The target is UPF0225 protein E2I14_16750, and the binder is a nanobody; each chain shown is numbered sequentially from its first residue.

Target sequence: MAKSNQALDCPCGTGKKFEQCCGVYLSGQELAPNALALMRSRYTAYVMEDQAYLQKTWHASTRPAVQLDQQESCKWLGLTIVAQQQDAQHGTVEFIAKYKVNGRAQRLHEKSNFVLEDGAWLYVDGVFPDQ

Starting nanobody sequence: DVQLVESGGGLVQPGGSLRLSCAASGRTSSINAMGWFRQAPGKEREFVVAISRSGSTYDAVSLEGRFTISRDNAKNTVYLQINSLRPEDTAVYYCASSSLPLFLLASGRYPLDYWGQGTLVTVSS

Modelled complex:
Amino acid sequence: MAKSNQALDCPCGTGKKFEQCCGVYLSGQELAPNALALMRSRYTAYVMEDQAYLQKTWHASTRPAVQLDQQESCKWLGLTIVAQQQDAQHGTVEFIAKYKVNGRAQRLHEKSNFVLEDGAWLYVDGVFPDQ
Amino acid sequence: DVQLVESGGGLVQPGGSLRLSCAASGRTSSINAMGWFRQAPGKEREFVVAISRSGSTYDAVSLEGRFTISRDNAKNTVYLQINSLRPEDTAVYYCASSSLPLFLLASGRYPLDYWGQGTLVTVSS
């Protein structure tokens, strides 16, 4: 139900509507043009529970080899971009994602690594500056 | 702080079954995910299975469904049922917990908040 409402602000926090922001990437209409756009679209995919998009944009060398029986529910509360850097084939995005699970607000602070391969940006891995 | 105490390890025959328990104490209200990892001699620690407070589970595909996790939130305890034991399952089994969503933990890339001391499972060869 909520996934079909295309009039909402994009969860990634750009201030644009979903259809004019991450929706273009999640639908497959376009590929994310840079690491920041990919990172924002992957955050939106977590919000929208779009597992196919997350798998497709995860570099094969680091993609988890696990089986999900049920999608765990959490409420995403927002995304803040702390820093970003990119050259022609590599990028990093440092972000804070706030979420709520089991009634408790939490934050995920990650500096994520991305690569461009065969015309597509892919998430590789990350480090956690707060840890 | 959270303290995790494993129990139930021991010596078993191939083809047998074993049930491990992990009891959490302390600030348990902060726990979302609990799970099991194992470390065989001379090998790196590997993910086995995890469960969220809501009951969602993630299993390592390589274990072919022989490992089943369950959770009793009232007792702050998780259980690992291991069936069809093989010599290669010999390892120290560690319980771990985190406040993170389960899907982030299943990648093995995110640090866990708390770890138990481990319980040894030996499958005779």
């Amino acid at each position: 139900m909520a996934k079909s409402n295309q009039a909402l602000d994009c969860p990634c926090g750009t201030g644009k509507k979903f259809e004019q922001c991450c929706g273009v990437y999640l639908s497959g209409q376009e590929l994310a043009p840079n690491a920041l756009a990919l990172m924002r679209s992957r955050y939106t995919a977590y919000v929208m529970e779009d597992q196919a998009y997350l798998q497709k944009t995860w570099h094969a060398s680091t993609r988890p080899a696990v089986q999900l029986d049920q999608q765990e529910s959490c409420k995403w509360l927002g995304l803040t971009i702390v820093a970003q850097q990119q050259d022609a084939q590599h990028g990093t995005v440092e972000f804070i994602a706030k979420y709520k699970v089991n009634g408790r607000a939490q934050r995920l602070h990650e500096k994520s690594n991305f690569v461009l391969e065969d015309g597509a940006w892919l998430y590789v891995d990350g480090v956690f500056p707060d840890q | 702080d959270v303290q995790l105490v494993e129990s139930g390890g021991g010596l078993v025959q191939p083809g047998g079954s074993l049930r491990l328990s992990c009891a959490a104490s302390g600030r348990t209200s902060s726990i979302n995910a609990m799970g099991w990892f194992r470390q065989a001699p001379g090998k790196e620690r590997e993910f086995v299975v995890a469960i969220s407070r809501s009951g969602s589970t993630y299993d390592a595909v390589s274990l072919e469904g022989r490992f089943t996790i369950s959770r009793d939130n009232a007792k702050n305890t998780v259980y690992l049922q291991i069936n069809s034991l093989r010599p290669e399952d010999t390892a120290v089994y560690y319980c771990a917990s985190s406040s993170l969503p389960l899907f982030l933990l299943a990648s093995g890339r995110y640090p866990l908040d708390y770890w138990g001391q481990g319980t040894l499972v030996t499958v005779s060869s």

The structures and the binding outcomes described here are all computed, not measured, so even the plausible ones remain predictions.

The first variant carries S30A, a swap in CDR1, the first of the nanobody's three binding loops. The modelled pose of the starting design is too uncertain to say what Ser30 touches. The swap trades a small polar side chain for a small nonpolar one. In the prediction the variant scores level with the starting design, which stays the best design so far. In its model, Ala30 only grazes the target's Arg104 and Gln106. A contact this light probably gives either small side chain little to gain or lose.

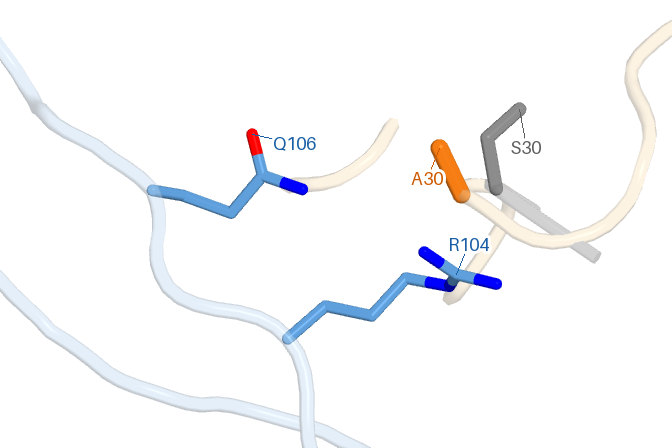
Close-up of S30A, with the old side chain in gray, the new one in orange and the target's Arg104 and Gln106 in blue. Here and below, any dashes link polar atoms that lie close in one sampled model; the description keeps to bonds found in a majority of the models.

The next variant returns to Ser30 and makes one swap in CDR2, D59Q. Again the starting pose is too uncertain to assign contacts to Asp59. The swap removes a negative charge but keeps a polar side chain. This variant comes out ahead in the prediction, and D59Q is carried forward. Gln59 now pairs backbone to backbone with the target's Gln67. Since aspartate also has a backbone, that bond alone does not explain the gain; losing a negative charge near the target's Asp69 may contribute.

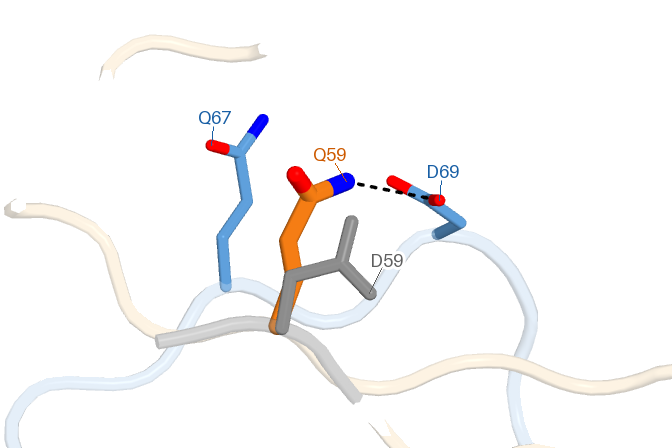
Close-up of D59Q, with the target's Gln67 and Asp69.

Two swaps in CDR3, S107I/Y110P, are tried together on the D59Q design. Before them, Ser107 rests against the target's Trp58, while Tyr110 lies against Leu108, Glu110 and Phe128 of the target and hydrogen-bonds to that Glu110. Predicted affinity falls, and neither swap is kept. The model no longer settles on a reliable pose, so the new contacts cannot be read. Proline has neither the aromatic ring nor the hydroxyl of tyrosine, which may matter here, but the pair does not show which swap does the harm.

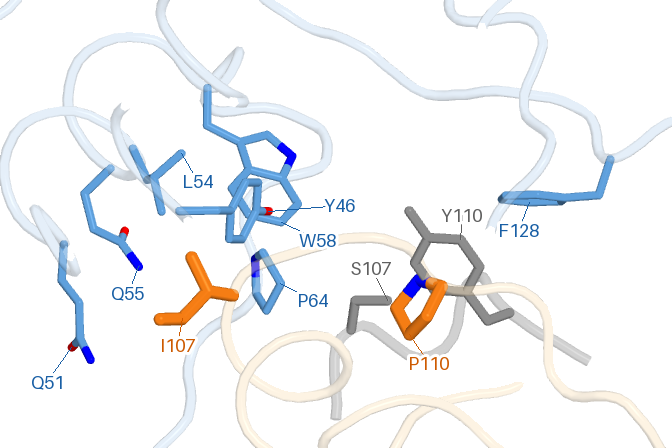
Close-up of S107I/Y110P, with target residues including Trp58, Pro64 and Phe128.

S29A, back in CDR1, replaces a serine that just brushes the target's Arg104. The variant and the best design so far are about even in the prediction, so Ser29 stays. Ala29 brushes Arg104 in the same way. Elsewhere, the binder's Ser56 gains hydrogen bonds to the backbone of the target's Gln71 and Glu72, yet the score does not move. The swapped side chain is small before and after, and probably has little influence at this edge.

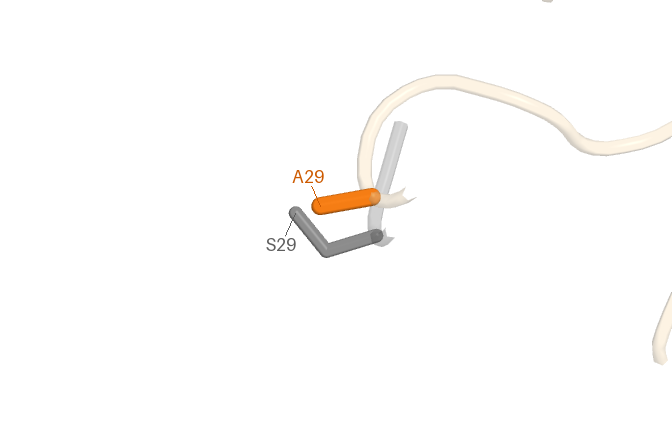
Close-up of S29A, where no target residue lies close enough to be drawn.

S30P puts a rigid, nonpolar residue where Ser30 lightly meets the target's Arg104. Once more the prediction hardly separates the variant from the best design so far, and the serine is retained. Pro30 makes fuller contact with Arg104, and the binder's Arg109 now lies against the target's Thr62. The added contact brings no predicted benefit, perhaps because a nonpolar side chain offers little to a charged arginine.

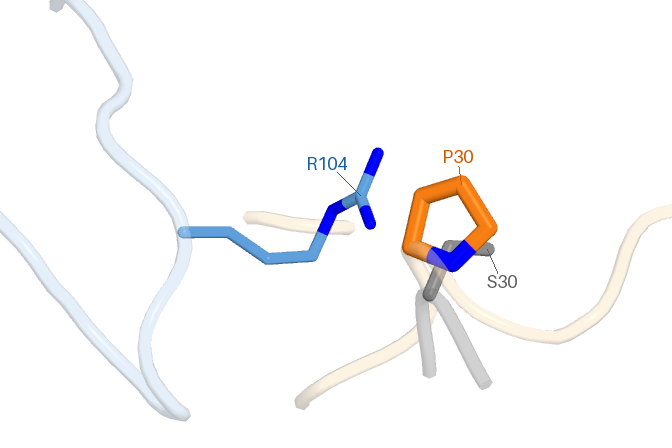
Close-up of S30P, with the target's Arg104.

F103Q/L105F changes two CDR3 positions at once. Phe103 rests against the target's Tyr46 and Trp76; Leu105 has no steady contact with the target. The double variant scores above the best design so far, and both swaps are carried forward. Gln103 keeps Tyr46, gives up Trp76 and gains a hydrogen bond to the target's Gln51. Phe105 still has no steady target contact, and Arg109 again reaches Thr62. A polar side chain that can bond to Gln51 is a likely part of the gain, though the two swaps are not separated.

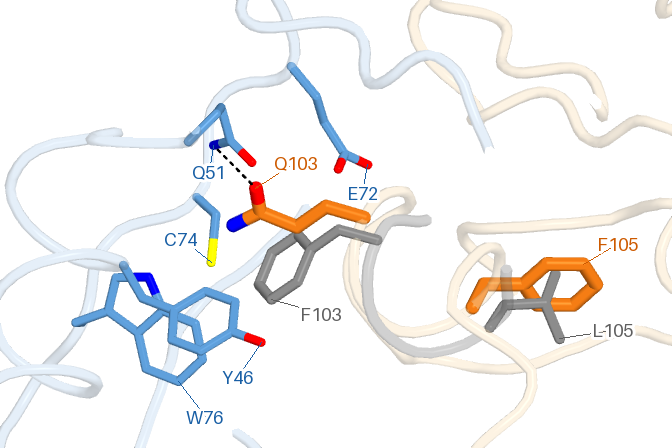
Close-up of F103Q/L105F, with target residues including Tyr46, Gln51 and Trp76.

L100N/P111H places polar side chains at two nonpolar CDR3 positions. Leu100 skims the target's Tyr99, and Pro111 sits against Phe128 and Gln131 of the target. Predicted affinity falls a long way, and neither swap is kept. The pose becomes too uncertain to list contacts for Asn100 or His111. Both replacements are more polar than the originals, which may suit these surroundings poorly, but the loss cannot be assigned to one of them.

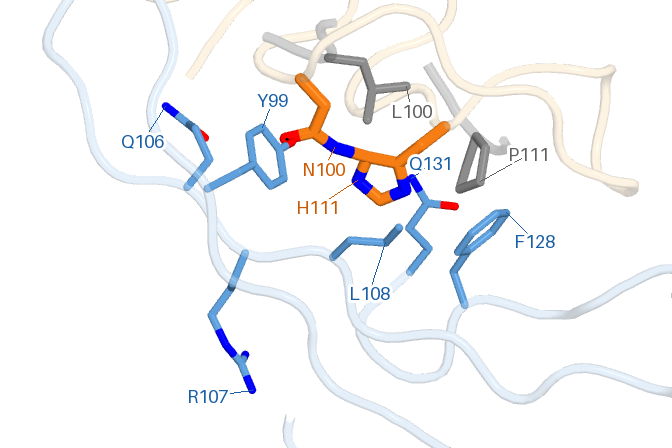
Close-up of L100N/P111H, with target residues including Tyr99, Leu108 and Phe128.

S99L/L104W enlarges two CDR3 side chains. Ser99 lies against the target's Gln106, and Leu104 against its Tyr46. The variant comes out far behind the best design so far, which remains unchanged. Neither new residue can be placed with confidence. Added bulk may be hard to fit at one or both positions, and this pair alone cannot say which.

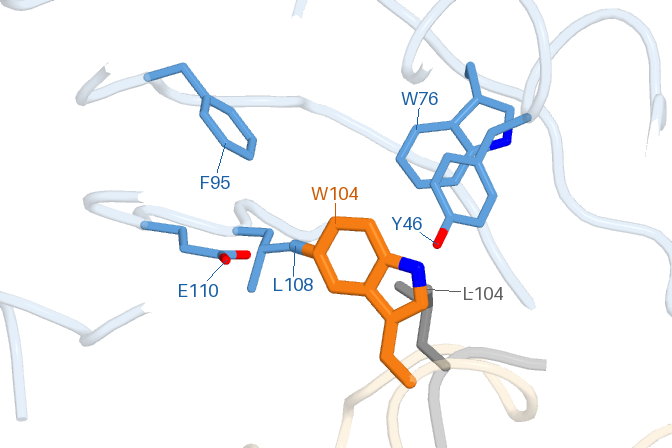
Close-up of L104W from the S99L/L104W variant, with target residues including Tyr46 and Trp76.

L112A trims a CDR3 side chain that has no steady contact with the target. The variant scores far above the best design so far, and L112A joins the swaps carried forward. Ala112 does not touch the target steadily either. The one listed gain is elsewhere: the binder's Ser107, already against Trp58, now meets the target's Pro64 too. That seems modest beside so large a predicted gain, and the contacts do not explain it fully.

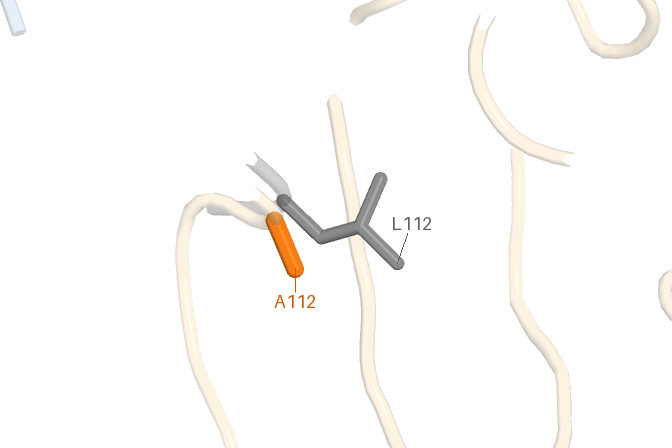
Close-up of L112A, where no target residue lies close enough to be drawn.

S99Y/L100M alters neighboring residues at the base of CDR3. The binder's Ser99 makes a hydrogen bond through its own backbone to the target's Tyr99 and rests against Gln106, while Leu100 lightly meets the target's Tyr99 and Leu108. This variant scores below the best design so far, and the original pair stays. The new Tyr99 of the binder covers the target's Arg104 and Gln106 but loses the backbone bond; Met100 only skims the target's Tyr99 and Val101. Ser30 and Ile31 gain backbone bonds to the target's Asn102, and Arg109 meets Asp125. Against that, Asn32 loses its bond to Asn102, Pro101 leaves Trp76 and Ser107 leaves Pro64. The larger tyrosine may disturb the loop, though the swaps come as a pair.

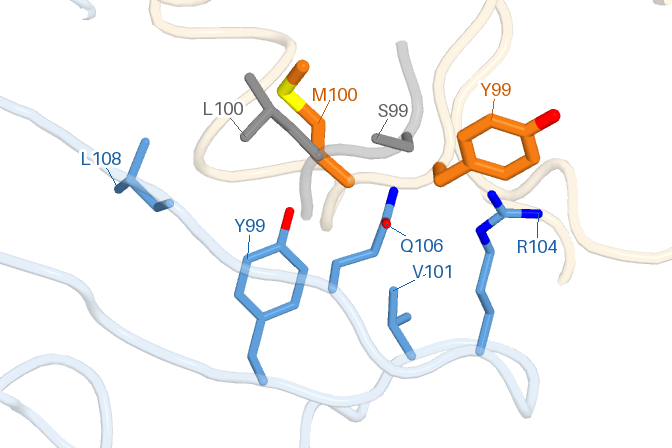
Close-up of S99Y/L100M, with target residues including Tyr99, Arg104 and Gln106.

S99L now appears alone. Ser99 has the same two contacts as before: the backbone bond to the target's Tyr99 and the packing against Gln106. The prediction puts this variant far below the best design so far, and the serine is kept. Yet Leu99 retains both contacts, and the binder's Leu102 even gains one with the target's Glu72. The contact list therefore does not account for the drop; a bulkier, nonpolar side chain beside polar Gln106 is one possible cause.

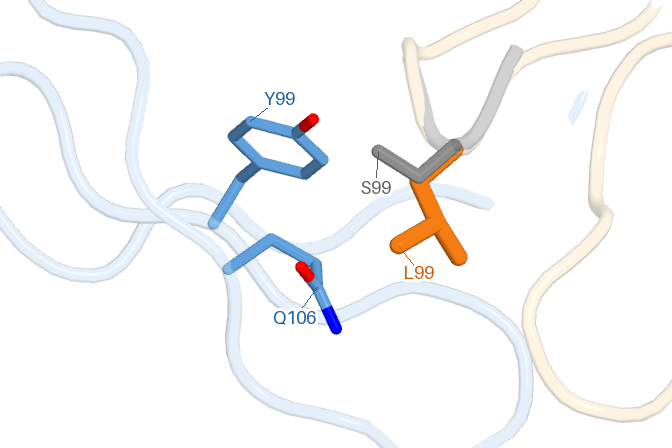
Close-up of S99L, with the target's Tyr99 and Gln106.

R53W/Q103F joins a CDR2 swap to one that restores the starting phenylalanine in CDR3. Arg53 rests against the target's Asn102; Gln103 touches Tyr46 and hydrogen-bonds to Gln51. Predicted affinity falls far, so Arg53 and Gln103 remain. Trp53 still covers Asn102, and Phe103 meets Tyr46, Cys74 and Trp76 but loses the bond to Gln51. Ile31 gains a backbone bond to Asn102, while Asn32 loses its bond there, Ser99 its backbone bond to the target's Tyr99, and Pro101 its contact with Trp76. More aromatic contact evidently does not compensate in the prediction, and losing the polar bond at 103 may contribute, but the two swaps are confounded.

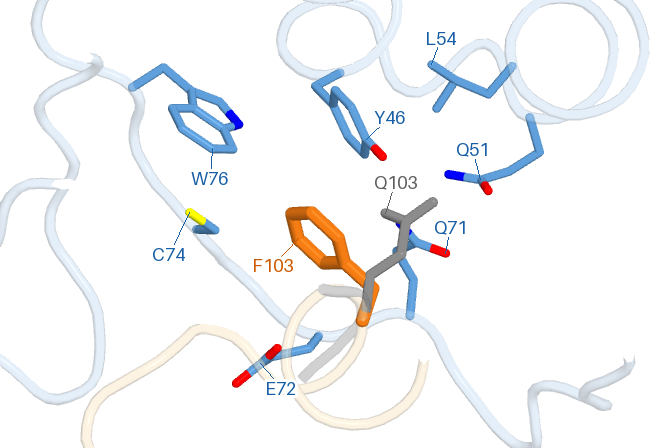
Close-up of Q103F from the R53W/Q103F variant, with target residues including Tyr46, Gln51 and Trp76.

S29L tests a larger nonpolar side chain at the CDR1 position where serine brushes the target's Arg104. The variant comes out behind in the prediction, and Ser29 stays. Leu29 makes only the same slight contact with Arg104. A bulkier nonpolar group beside a charged residue, with no added contact to show for it, is a plausible reason.

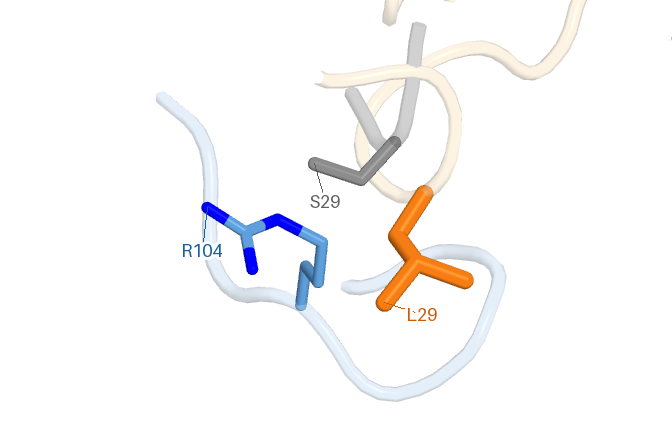
Close-up of S29L, with the target's Arg104.

S107N exchanges one polar CDR3 side chain for a larger one. Ser107 sits against both Trp58 and Pro64 of the target. The variant scores far below the best design so far, and the swap is dropped. Asn107 keeps Trp58 but loses Pro64. Other contacts go as well: the backbone bond from Ser99 to the target's Tyr99, Pro101 against Trp76, and the hydrogen bond from Arg109 to the backbone of Thr62. Asparagine's extra size may be what this spot cannot absorb.

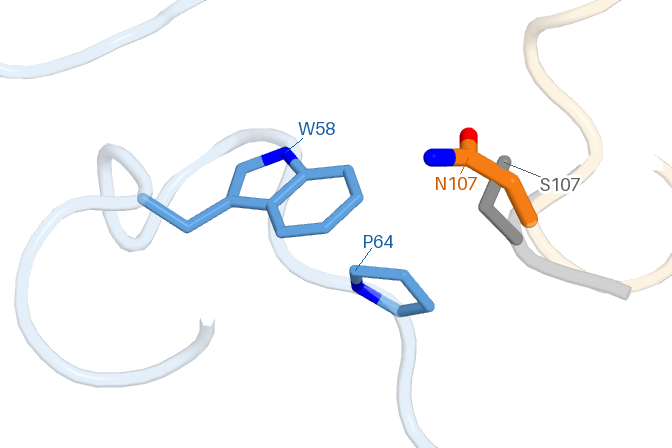
Close-up of S107N, with the target's Trp58 and Pro64.

S107P tries a nonpolar residue in the same place, where serine touches Trp58 and Pro64. Again the prediction falls far short of the best design so far, and Ser107 is retained. Pro107 keeps Pro64 but loses Trp58. Leu102 gains contact with the target's Glu72, and Gln103 a hydrogen bond to that residue's backbone; Ser56 loses Gln70, Ser99 its backbone bond to Tyr99, and Pro101 its contact with Trp76. Proline is bulkier than serine and more rigid, so it may upset the loop's fit.

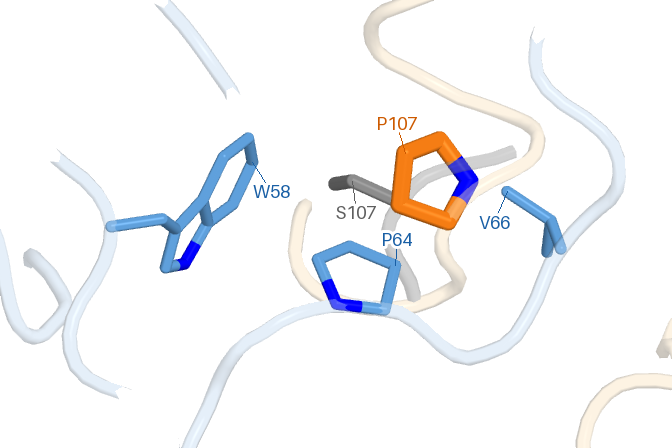
Close-up of S107P, with the target's Trp58, Pro64 and Val66.

S99N/Y110K changes both ends of CDR3. Ser99 has its backbone bond to the target's Tyr99 and its contact with Gln106; Tyr110 lies against Leu108, Glu110 and Phe128 and hydrogen-bonds to Glu110. Predicted affinity falls, and neither swap is carried forward. Asn99 gains a hydrogen bond to Gln106 but gives up the one to Tyr99, and Lys110 keeps only Phe128. The binder's Arg109 forms a salt bridge with Glu110 and a hydrogen bond to Tyr123, but leaves Thr62 and comes near the like-charged Arg42 of the target. Pro101 also loses Trp76. Losing the aromatic ring at 110 is a likely cost, though the pair leaves its share open.

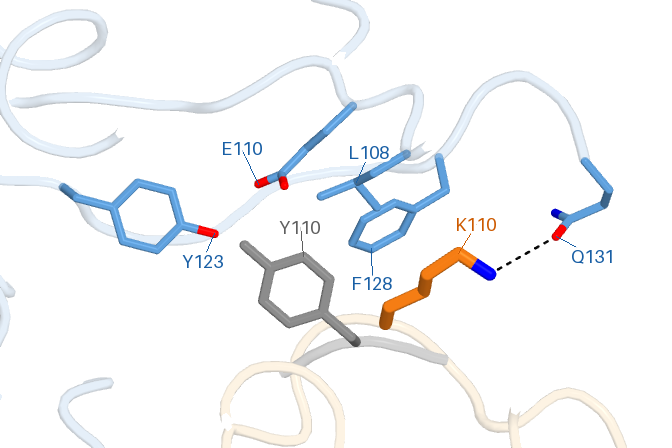
Close-up of Y110K from the S99N/Y110K variant, with target residues including Leu108, Glu110 and Phe128.

P111D puts a negative charge at the CDR3 position where Pro111 rests against the target's Phe128. The variant scores far below the best design so far, and the proline stays. Asp111 has no steady contact with the target, and Arg109 loses its hydrogen bond to the backbone of Thr62. A charged side chain is probably a poor substitute for a nonpolar one beside an aromatic ring.

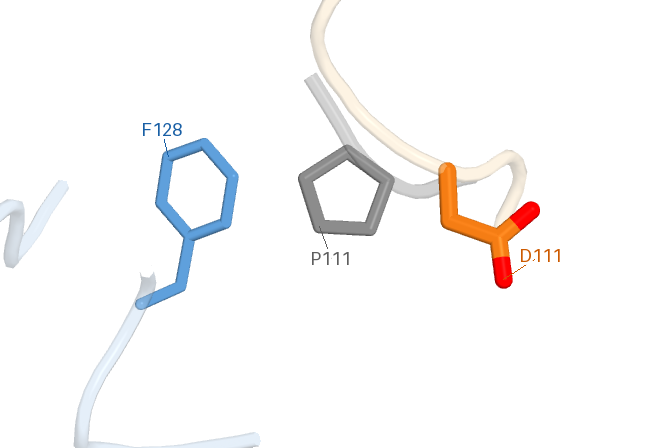
Close-up of P111D, with the target's Phe128.

The overall best is the design carrying D59Q, F103Q, L105F and L112A, which scores far above the starting design in the prediction. Its modelled interface is held with moderate confidence.

Best nanobody sequence: DVQLVESGGGLVQPGGSLRLSCAASGRTSSINAMGWFRQAPGKEREFVVAISRSGSTYQAVSLEGRFTISRDNAKNTVYLQINSLRPEDTAVYYCASSSLPLQLFASGRYPADYWGQGTLVTVSS

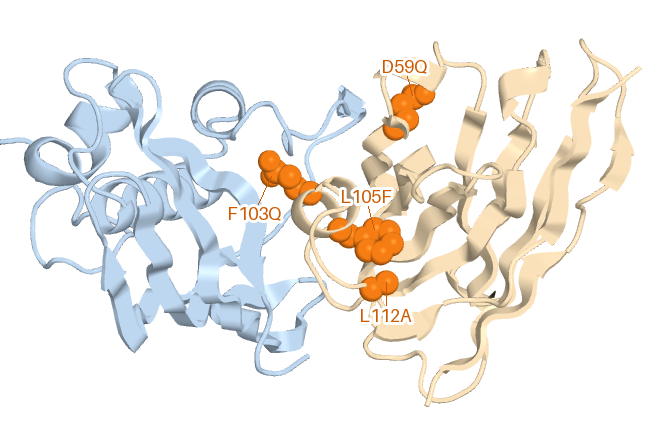
The whole complex, with the target in pale blue, the nanobody in pale orange and the side chains that differ from the start as orange spheres.

In this model, the target wants a binder that lines up with its exposed strand and fills the neighboring surface with a closely fitted CDR3. Along the strand, Thr57, Gln59 and Val61 of the binder pair through their backbones with Asp69, Gln67 and Ala65 of the target. The predictions favor uncharged glutamine over aspartate at 59.

In CDR3, they favor small serines at 99 and 107. Every larger replacement tried at either position scores lower, alone or in a pair, and S99L does so even with its contacts intact. At 103 they favor glutamine, which can reach both Tyr46 and Gln51, over phenylalanine, although each comparison includes a second swap. Tyrosine at 110 offers a ring for Leu108 and Phe128 and a hydrogen bond to Glu110; proline and lysine both do worse there, but only in pairs. Proline at 111 suits Phe128, and aspartate alone is strongly disfavored. Alanine at 112 is strongly favored for reasons the contacts leave open.

CDR1 positions 29 and 30 matter less: small swaps there change little, while leucine at 29 is disfavored. The predictions therefore favor keeping the small serines small, the Phe128 contacts nonpolar or aromatic, and the Gln51 contact polar, and they advise against adding bulk merely to gain contact.